The target is glutathione peroxidase from a Gammaproteobacteria bacterium.

Target sequence: MEPNIYSINFQDSKEAEKNLEEYKGKYILIVNVASKCGLTPQYKGLKQIQDSYEKDLQVIGFPCNQFMGQEPGTDEEIQTFCKTKYDVNFPVMKKIEVNGSNTHPLYEYLKSEKTGILTEAIKWNFTKFLVDRDGNVIKRYSPQTEPSEIEEELKDIIE

Starting minibinder sequence: QNYLDEFTDEEHIEMIRYMAEMIRERFERGGEEFWTEEEFRFQLKDFIFLMRAYLEKLLRRLQ

Folding the sequences together gives this model.
Amino acid sequence: MEPNIYSINFQDSKEAEKNLEEYKGKYILIVNVASKCGLTPQYKGLKQIQDSYEKDLQVIGFPCNQFMGQEPGTDEEIQTFCKTKYDVNFPVMKKIEVNGSNTHPLYEYLKSEKTGILTEAIKWNFTKFLVDRDGNVIKRYSPQTEPSEIEEELKDIIE
Amino acid sequence: QNYLDEFTDEEHIEMIRYMAEMIRERFERGGEEFWTEEEFRFQLKDFIFLMRAYLEKLLRRLQ
Repeated sequence: MEPNIYSINFQDSKEAEKNLEEYKGKYILIVNVASKCGLTPQYKGLKQIQDSYEKDLQVIGFPCNQFMGQEPGTDEEIQTFCKTKYDVNFPVMKKIEVNGSNTHPLYEYLKSEKTGILTEAIKWNFTKFLVDRDGNVIKRYSPQTEPSEIEEELKDIIE
Repeated sequence: QNYLDEFTDEEHIEMIRYMAEMIRERFERGGEEFWTEEEFRFQLKDFIFLMRAYLEKLLRRLQ
């Protein structure tokens, strides 16, 4: 059983093994993302959050193709898209599944009742989870919650 | 398709409302300075998909 979020491994776009240990002490905003979604313009606001809190928070994106097939590309194509269309300045990892029998362990953890957050399936692209400096999942944001709304809350949480 | 079964009515309506607001803003803000034509097409596609799914849900309840 994974006792904390920092020990859960995942892969970057080149299949290198990663975990959240390097971000310990920062807030972490974890977002499942897609390139062909009506919500894809939220990348702009996520970049803004990263810019505003570069010392105190890390945004991390996990591409997922499970909602209307809106992330069909290879990991390389996804990286190119993020750089060229939105100038994304935060890590975007290897594509994963967030629901179903092949749910990535990170998303099993995020959805778990063990975190004290309601254990609901991921309902759409751009669902966000906020992790505090000690690795506790403290907020879940709906897809329609704009990054600018989250940034306003972060002023109270971080400052 | 299975993920739509996880939406409550309130969540489904709120997503539809959100997508509708994005579409309305394009008309009010003069188009592409807010988002590109491609971004708008994805918004419209999502809106139509969510609307159809919810209408089908309501139709099943009328039986």

All structures and outcomes here are predictions from a model, and none has been checked by experiment.

Q: What do E14G, F42N and K45R do to the starting binder? Glu14, in helix 1, grazes the target's Gln144. In helix 2, Phe42 rests on target Lys36 and Cys37, and Lys45 on target Met68.

A: The calculation favors this mutant, which becomes the reference, the design to beat. Gly14 and Asn42 keep their predecessors' contacts. Arg45 adds a hydrogen bond to the target's Lys36 backbone and reaches target Gln70. Its longer reach may help, though the three substitutions cannot be separated.

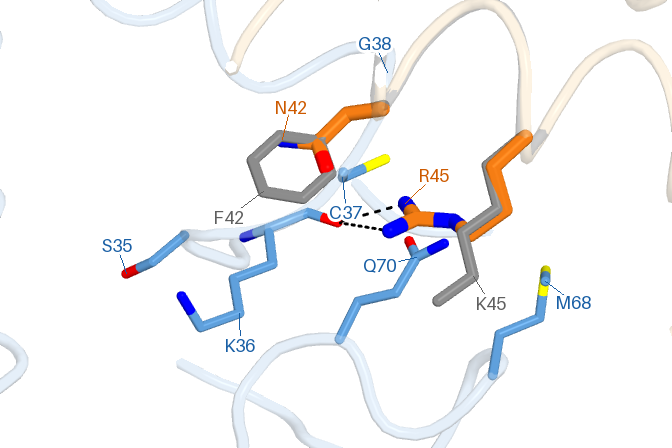
F42N and K45R near target Lys36, Cys37, Met68 and Gln70, with old side chains gray, new ones orange and target residues blue. In every panel, a dashed line is a polar contact in that particular model; the text follows the consensus of the predictions, so the two can differ.

Q: How about D5A, E6L, M22K and W35M? In the binder's loops, Asp5 has no lasting contact, the Glu6 backbone hydrogen-bonds to target Lys123, and Trp35 lies on target Pro41. Met22, in helix 1, skims target Gly38 and Leu39.

A: Predicted affinity is higher, and all four carry into the new reference. Leu6 keeps the backbone bond and packs against Lys123, while Lys22 forms a salt bridge with target Glu146. These additions plausibly outweigh the lost Pro41 contact, as neither Ala5 nor Met35 steadily engages the target.

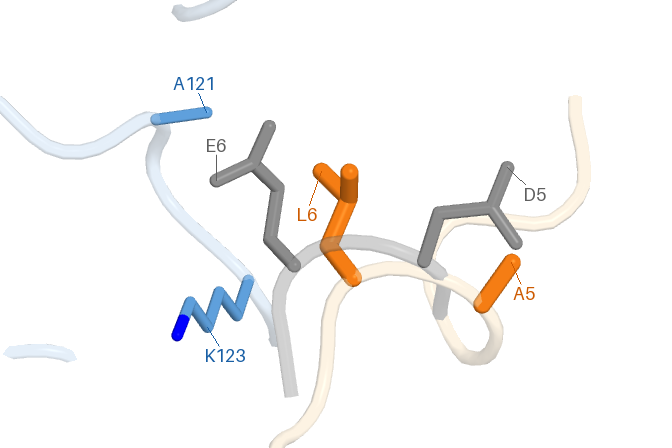
E6L and D5A with target Ala121 and Lys123.

Q: What happens with E39S and F49R in helix 2? Glu39 contacts the target's Pro41, pairs with its Lys44 and hydrogen-bonds to its Tyr86. Phe49 leans on target Met68.

A: The ranking is essentially unchanged, so the reference stays. Ser39 gives up both polar interactions, and Arg49 still lies against Met68. Apparently neither the glutamate nor the aromatic ring is essential.

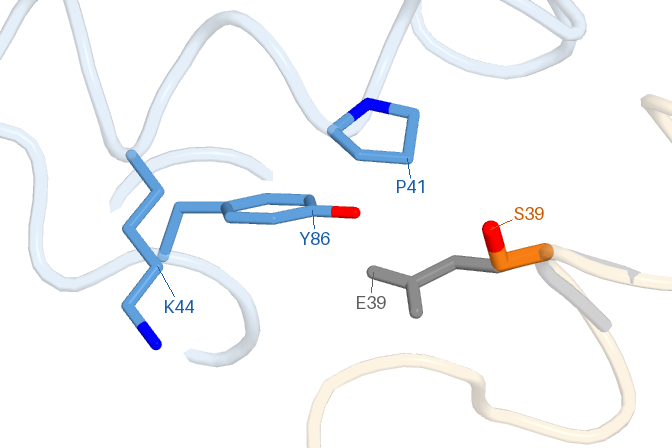
E39S beside target Pro41, Lys44 and Tyr86.

Q: And E11R with D46S? Glu11, in helix 1, forms a salt bridge with target Lys123, despite the like charge of target Glu120 nearby. Asp46, in helix 2, hydrogen-bonds to the target's Gly38 backbone and Gln70.

A: The pair is strongly disfavored by the calculation, which finds no reliable binding pose. Arginine would put a positive charge beside Lys123, and serine may be too short to bridge Asp46's partners. Either could be responsible.

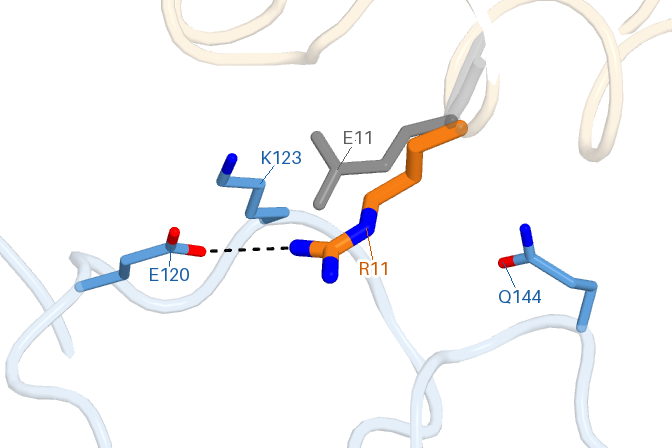
E11R with target Glu120, Lys123 and Gln144.

Q: How do L4W, Y18E and F49Y fare? Loop residue Leu4 touches target Trp124, and Phe49 touches target Met68. Tyr18, in helix 1, packs against the target's Leu39, Gln144 and Glu146, hydrogen-bonding to its Gln42 and Glu146.

A: This mutant ranks worse. Trp4 adds a Met68 contact and Tyr49 keeps one, but Glu18 loses the tyrosine's interactions and sets an acid next to Glu146. That exchange seems the likeliest cost.

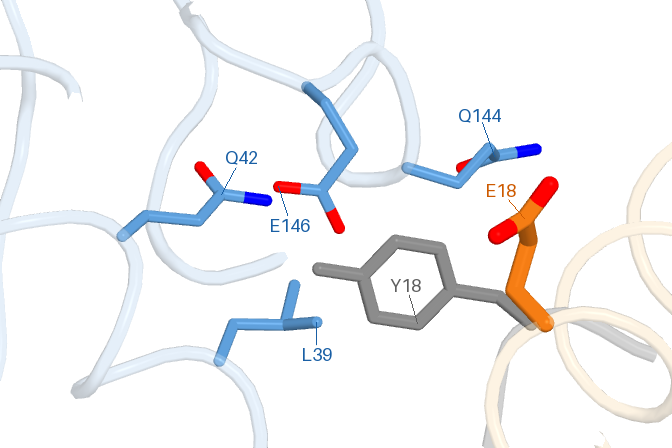
Y18E among target Leu39, Gln42, Gln144 and Glu146.

Q: What about F7Q, Y18H and N42W? The binder's Phe7 sits in a loop against target Lys123, Tyr18 spans target Leu39 to Glu146, and Asn42 meets target Lys36 and Cys37.

A: Predicted affinity is much lower. Gln7 gains a hydrogen bond to the Lys123 backbone, and Trp42 extends to target Thr40 and Phe81. His18 still bonds to Glu146 but misses target Leu39 and Gln42, so the added contacts may not make up for the smaller ring.

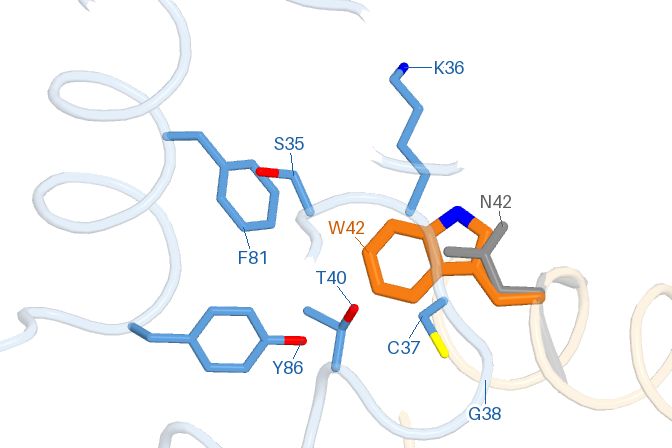
N42W near target Lys36, Cys37, Thr40 and Phe81.

Q: What do three aspartates do, as M19D, E38D and Q43D? Met19, in helix 1, covers target Gly38 and Leu39. In helix 2, Glu38 brushes target Lys36, and Gln43 packs against target Gly38 and hydrogen-bonds to its backbone.

A: By the model, the mutant is far less likely to bind, and its placement is uncertain. Charges at binder positions 19 and 43 would have to shed water against an uncharged patch, a probable penalty.

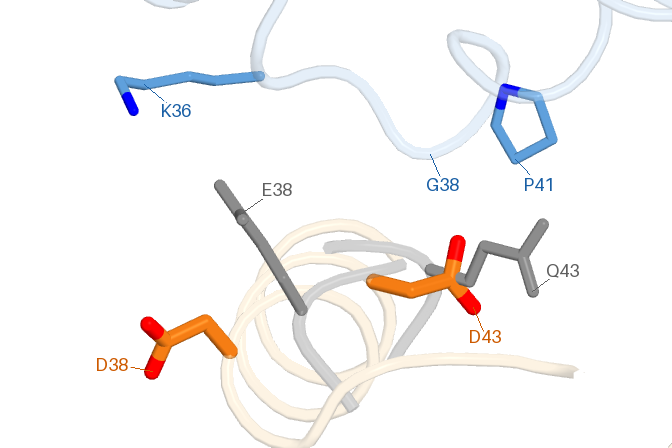
Q43D and E38D, overlaid on the earlier design's pose, with target Lys36, Gly38 and Pro41.

Q: What if L6E, K22M, N42F and R45K restore four starting residues? Leu6 lies on target Lys123, Lys22 pairs with target Glu146, Asn42 touches target Lys36 and Cys37, and Arg45 bonds to the Lys36 backbone.

A: The reversal is expected to reduce affinity. The packing at position 6, the salt bridge and the arginine's hydrogen bond disappear, while Phe42 touches the same partners. The four earlier substitutions therefore appear to help as a group.

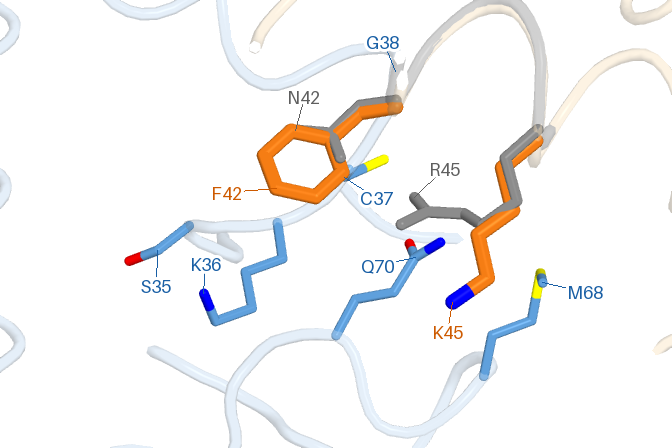
N42F and R45K near target Lys36, Cys37, Met68 and Gln70.

Q: How does helix 2 respond to E39M, R45K and D46H? Glu39 engages target Pro41, Lys44 and Tyr86, while Arg45 and Asp46 hydrogen-bond to the target's backbone at Lys36 and Gly38, respectively.

A: The mutant ranks far worse, and the binder shifts. Met39 moves to target Lys36 and Thr40, Lys45 has no steady partner, and His46 lies against target Met68 and Trp124. Since serine was tolerated at 39, losing the two backbone bonds may matter more.

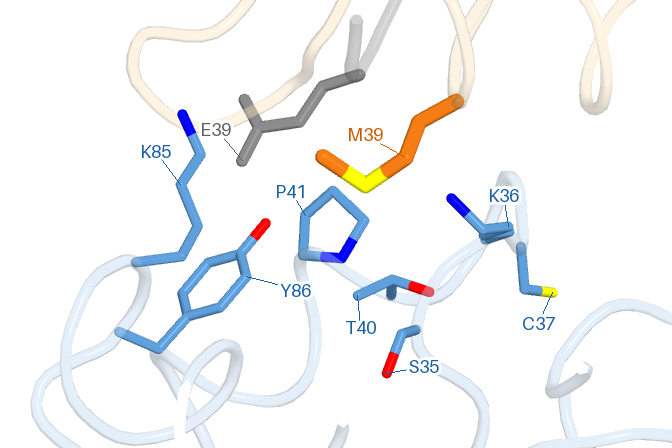
E39M with target Lys36, Thr40, Pro41 and Tyr86.

Q: What follows from E11N, M15H and Y18L in helix 1? Glu11 pairs with target Lys123, Met15 packs against target Trp124 and Gln144, and Tyr18 bonds to target Gln42 and Glu146.

A: The calculation heavily disfavors the combination and cannot place it with confidence. Removing a charge, a flexible hydrophobic chain and a hydroxyl-bearing ring probably undermines this whole helix face.

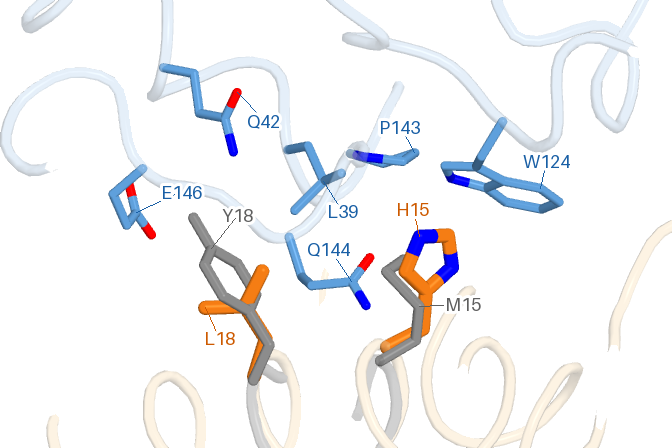
Y18L and M15H near target Leu39, Gln42, Trp124, Gln144 and Glu146.

Q: What about H12F with Q43V? His12, in helix 1, has no persistent target contact. Gln43 touches target Gly38 and hydrogen-bonds to its backbone.

A: These are expected to enhance affinity, and the mutant takes over as the reference. Val43 keeps the packing without the bond, and Phe12 stays off the target. Elsewhere, the binder's Arg45 regains target Gln70 and its Glu39 loses the salt bridge. A compact nonpolar group may suit the exposed glycine, but the contacts give no clear explanation.

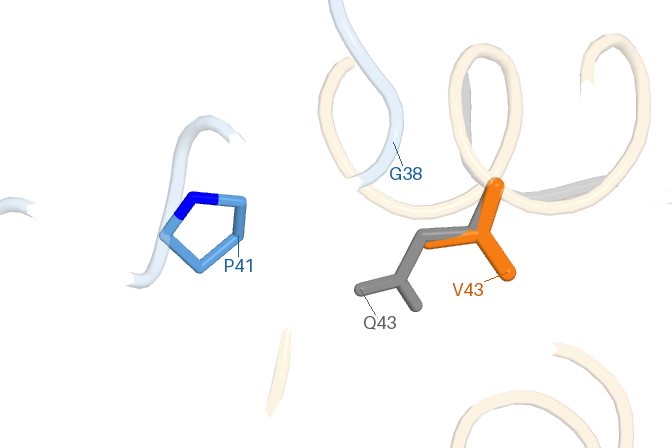
Q43V beside target Gly38 and Pro41.

Q: How do L6F, K22R and E39Y compare? Leu6 packs against target Lys123, Lys22 pairs with target Glu146, and Glu39 meets target Pro41 and Tyr86.

A: Predicted affinity is lower. Phe6 adds target Ala121, and Tyr39 trades the Tyr86 hydrogen bond for one to the target's Gly38 backbone. Arg22 hardly reaches Glu146, and the binder's Tyr18 loses its bond to target Gln42. Keeping the positive charge at 22 does not seem enough to preserve this network.

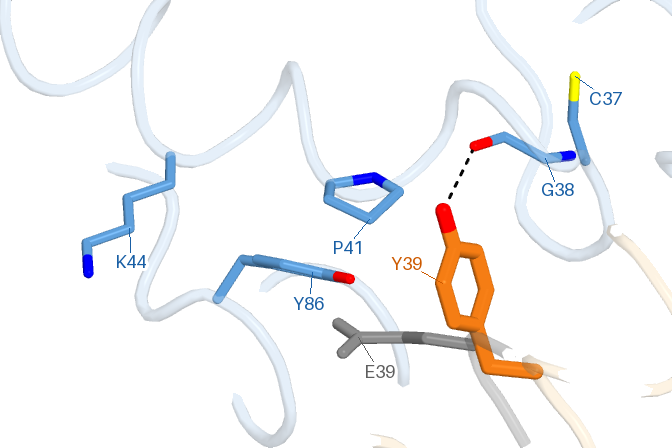
E39Y with target Gly38, Pro41, Lys44 and Tyr86.

Q: And Y18F, E38M and N42G? Tyr18 hydrogen-bonds to target Gln42 and Glu146, Glu38 grazes target Lys36, and Asn42 rests on Lys36 and target Cys37.

A: The model finds binding much less likely. Phe18 retains the packing but loses both hydrogen bonds, Met38 only brushes target Lys85, and Gly42 leaves its former partners. The missing hydroxyl is a good suspect, though glycine could also loosen helix 2.

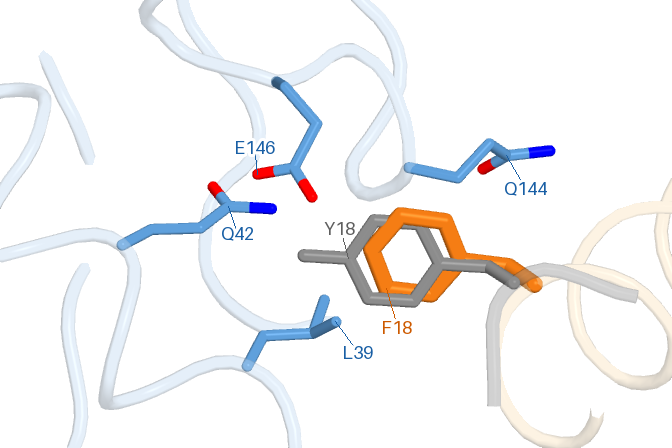
Y18F among target Leu39, Gln42, Gln144 and Glu146.

Q: What comes of M15E, K22G and D46T? Met15 nestles against target Leu39, Trp124 and Gln144, Lys22 pairs with target Glu146, and Asp46 bonds to target Gly38 and Gln70.

A: The ranking is far worse, with no dependable pose. Glu15 would put a charge on a largely nonpolar surface, glycine cannot make the salt bridge, and threonine lacks the aspartate's carboxylate. Any of these might contribute.

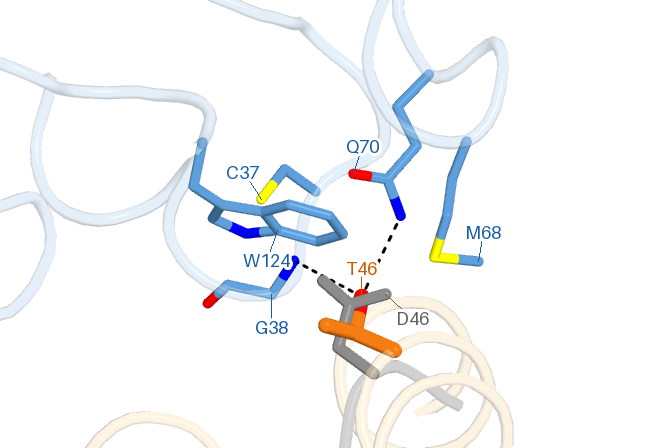
D46T near target Gly38, Met68 and Gln70.

Q: What do L6F, E38D, N42A and F49Y do together? Leu6 contacts target Lys123, Glu38 skims target Lys36, Asn42 meets Lys36 and target Cys37, and Phe49 lies on target Met68.

A: The calculation disfavors them. Phe6 now packs against target Thr119 and Tyr49 adds target Trp124, but Asp38 and Ala42 both let go of Lys36. Thinner coverage of that loop may be the cost.

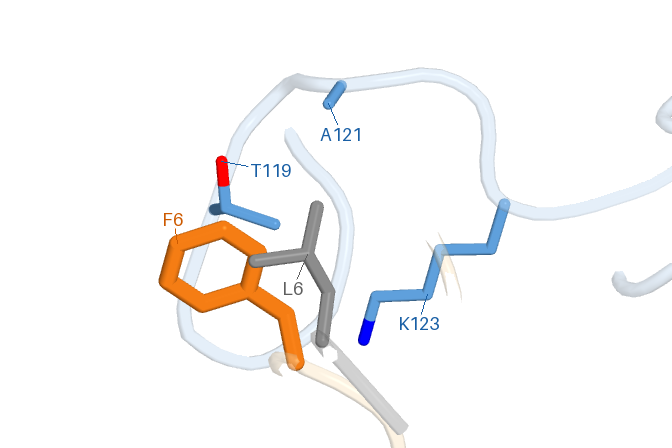
L6F with target Thr119, Ala121 and Lys123.

Q: How about I16L and F49E? Ile16, in helix 1, makes no regular target contact, and Phe49 touches target Met68.

A: Predicted affinity is about the same, so the reference is kept. Leu16 stays clear of the target, and Glu49 still lies against Met68. With both charges tolerated, position 49 is probably partly exposed to water.

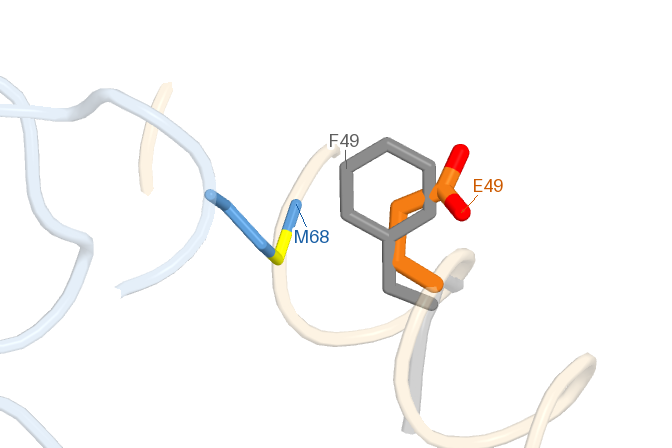
F49E beside target Met68.

The best design overall is the H12F and Q43V mutant, which also carries D5A, E6L, E14G, M22K, W35M, F42N and K45R. It ranks far better than the start, and its interface is predicted with confidence.

Final sequence: QNYLALFTDEEFIGMIRYMAEKIRERFERGGEEFMTEEEFRNVLRDFIFLMRAYLEKLLRRLQ

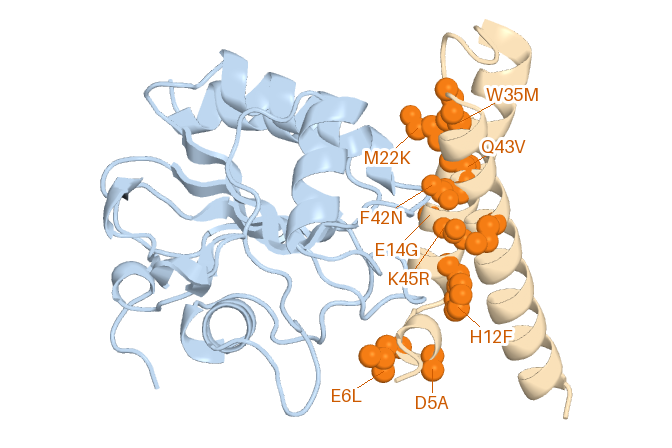
The final complex, with the target pale blue, the binder pale orange and side chains that differ from the start as orange spheres.

So what does this target want? Substitutions always came in groups, so single-position preferences are inferences. On helix 1, the predictions favor Tyr18, with a ring for target Leu39 and a hydroxyl for target Gln42 and Glu146. They also favor Glu11 and Lys22 opposite the target's Lys123 and Glu146, and nonpolar Met15 and Met19 over its Leu39. In the binder's first loop, Leu4, Leu6 and Phe7 supply hydrophobic cover for target Lys123 and Trp124.

On helix 2, the predictions favor Arg45 and Asp46 for hydrogen bonds to the target's backbone, with Asn42 and a small nonpolar Val43 against its Lys36 to Gly38 stretch. Binder position 49 accepts either charge and 39 accepts serine, although mutants with Tyr49, Met39 or Tyr39 rank worse. The model argues against replacing Tyr18 or Asp46, removing the acid at 11, or placing acids at 15, 19 or 43.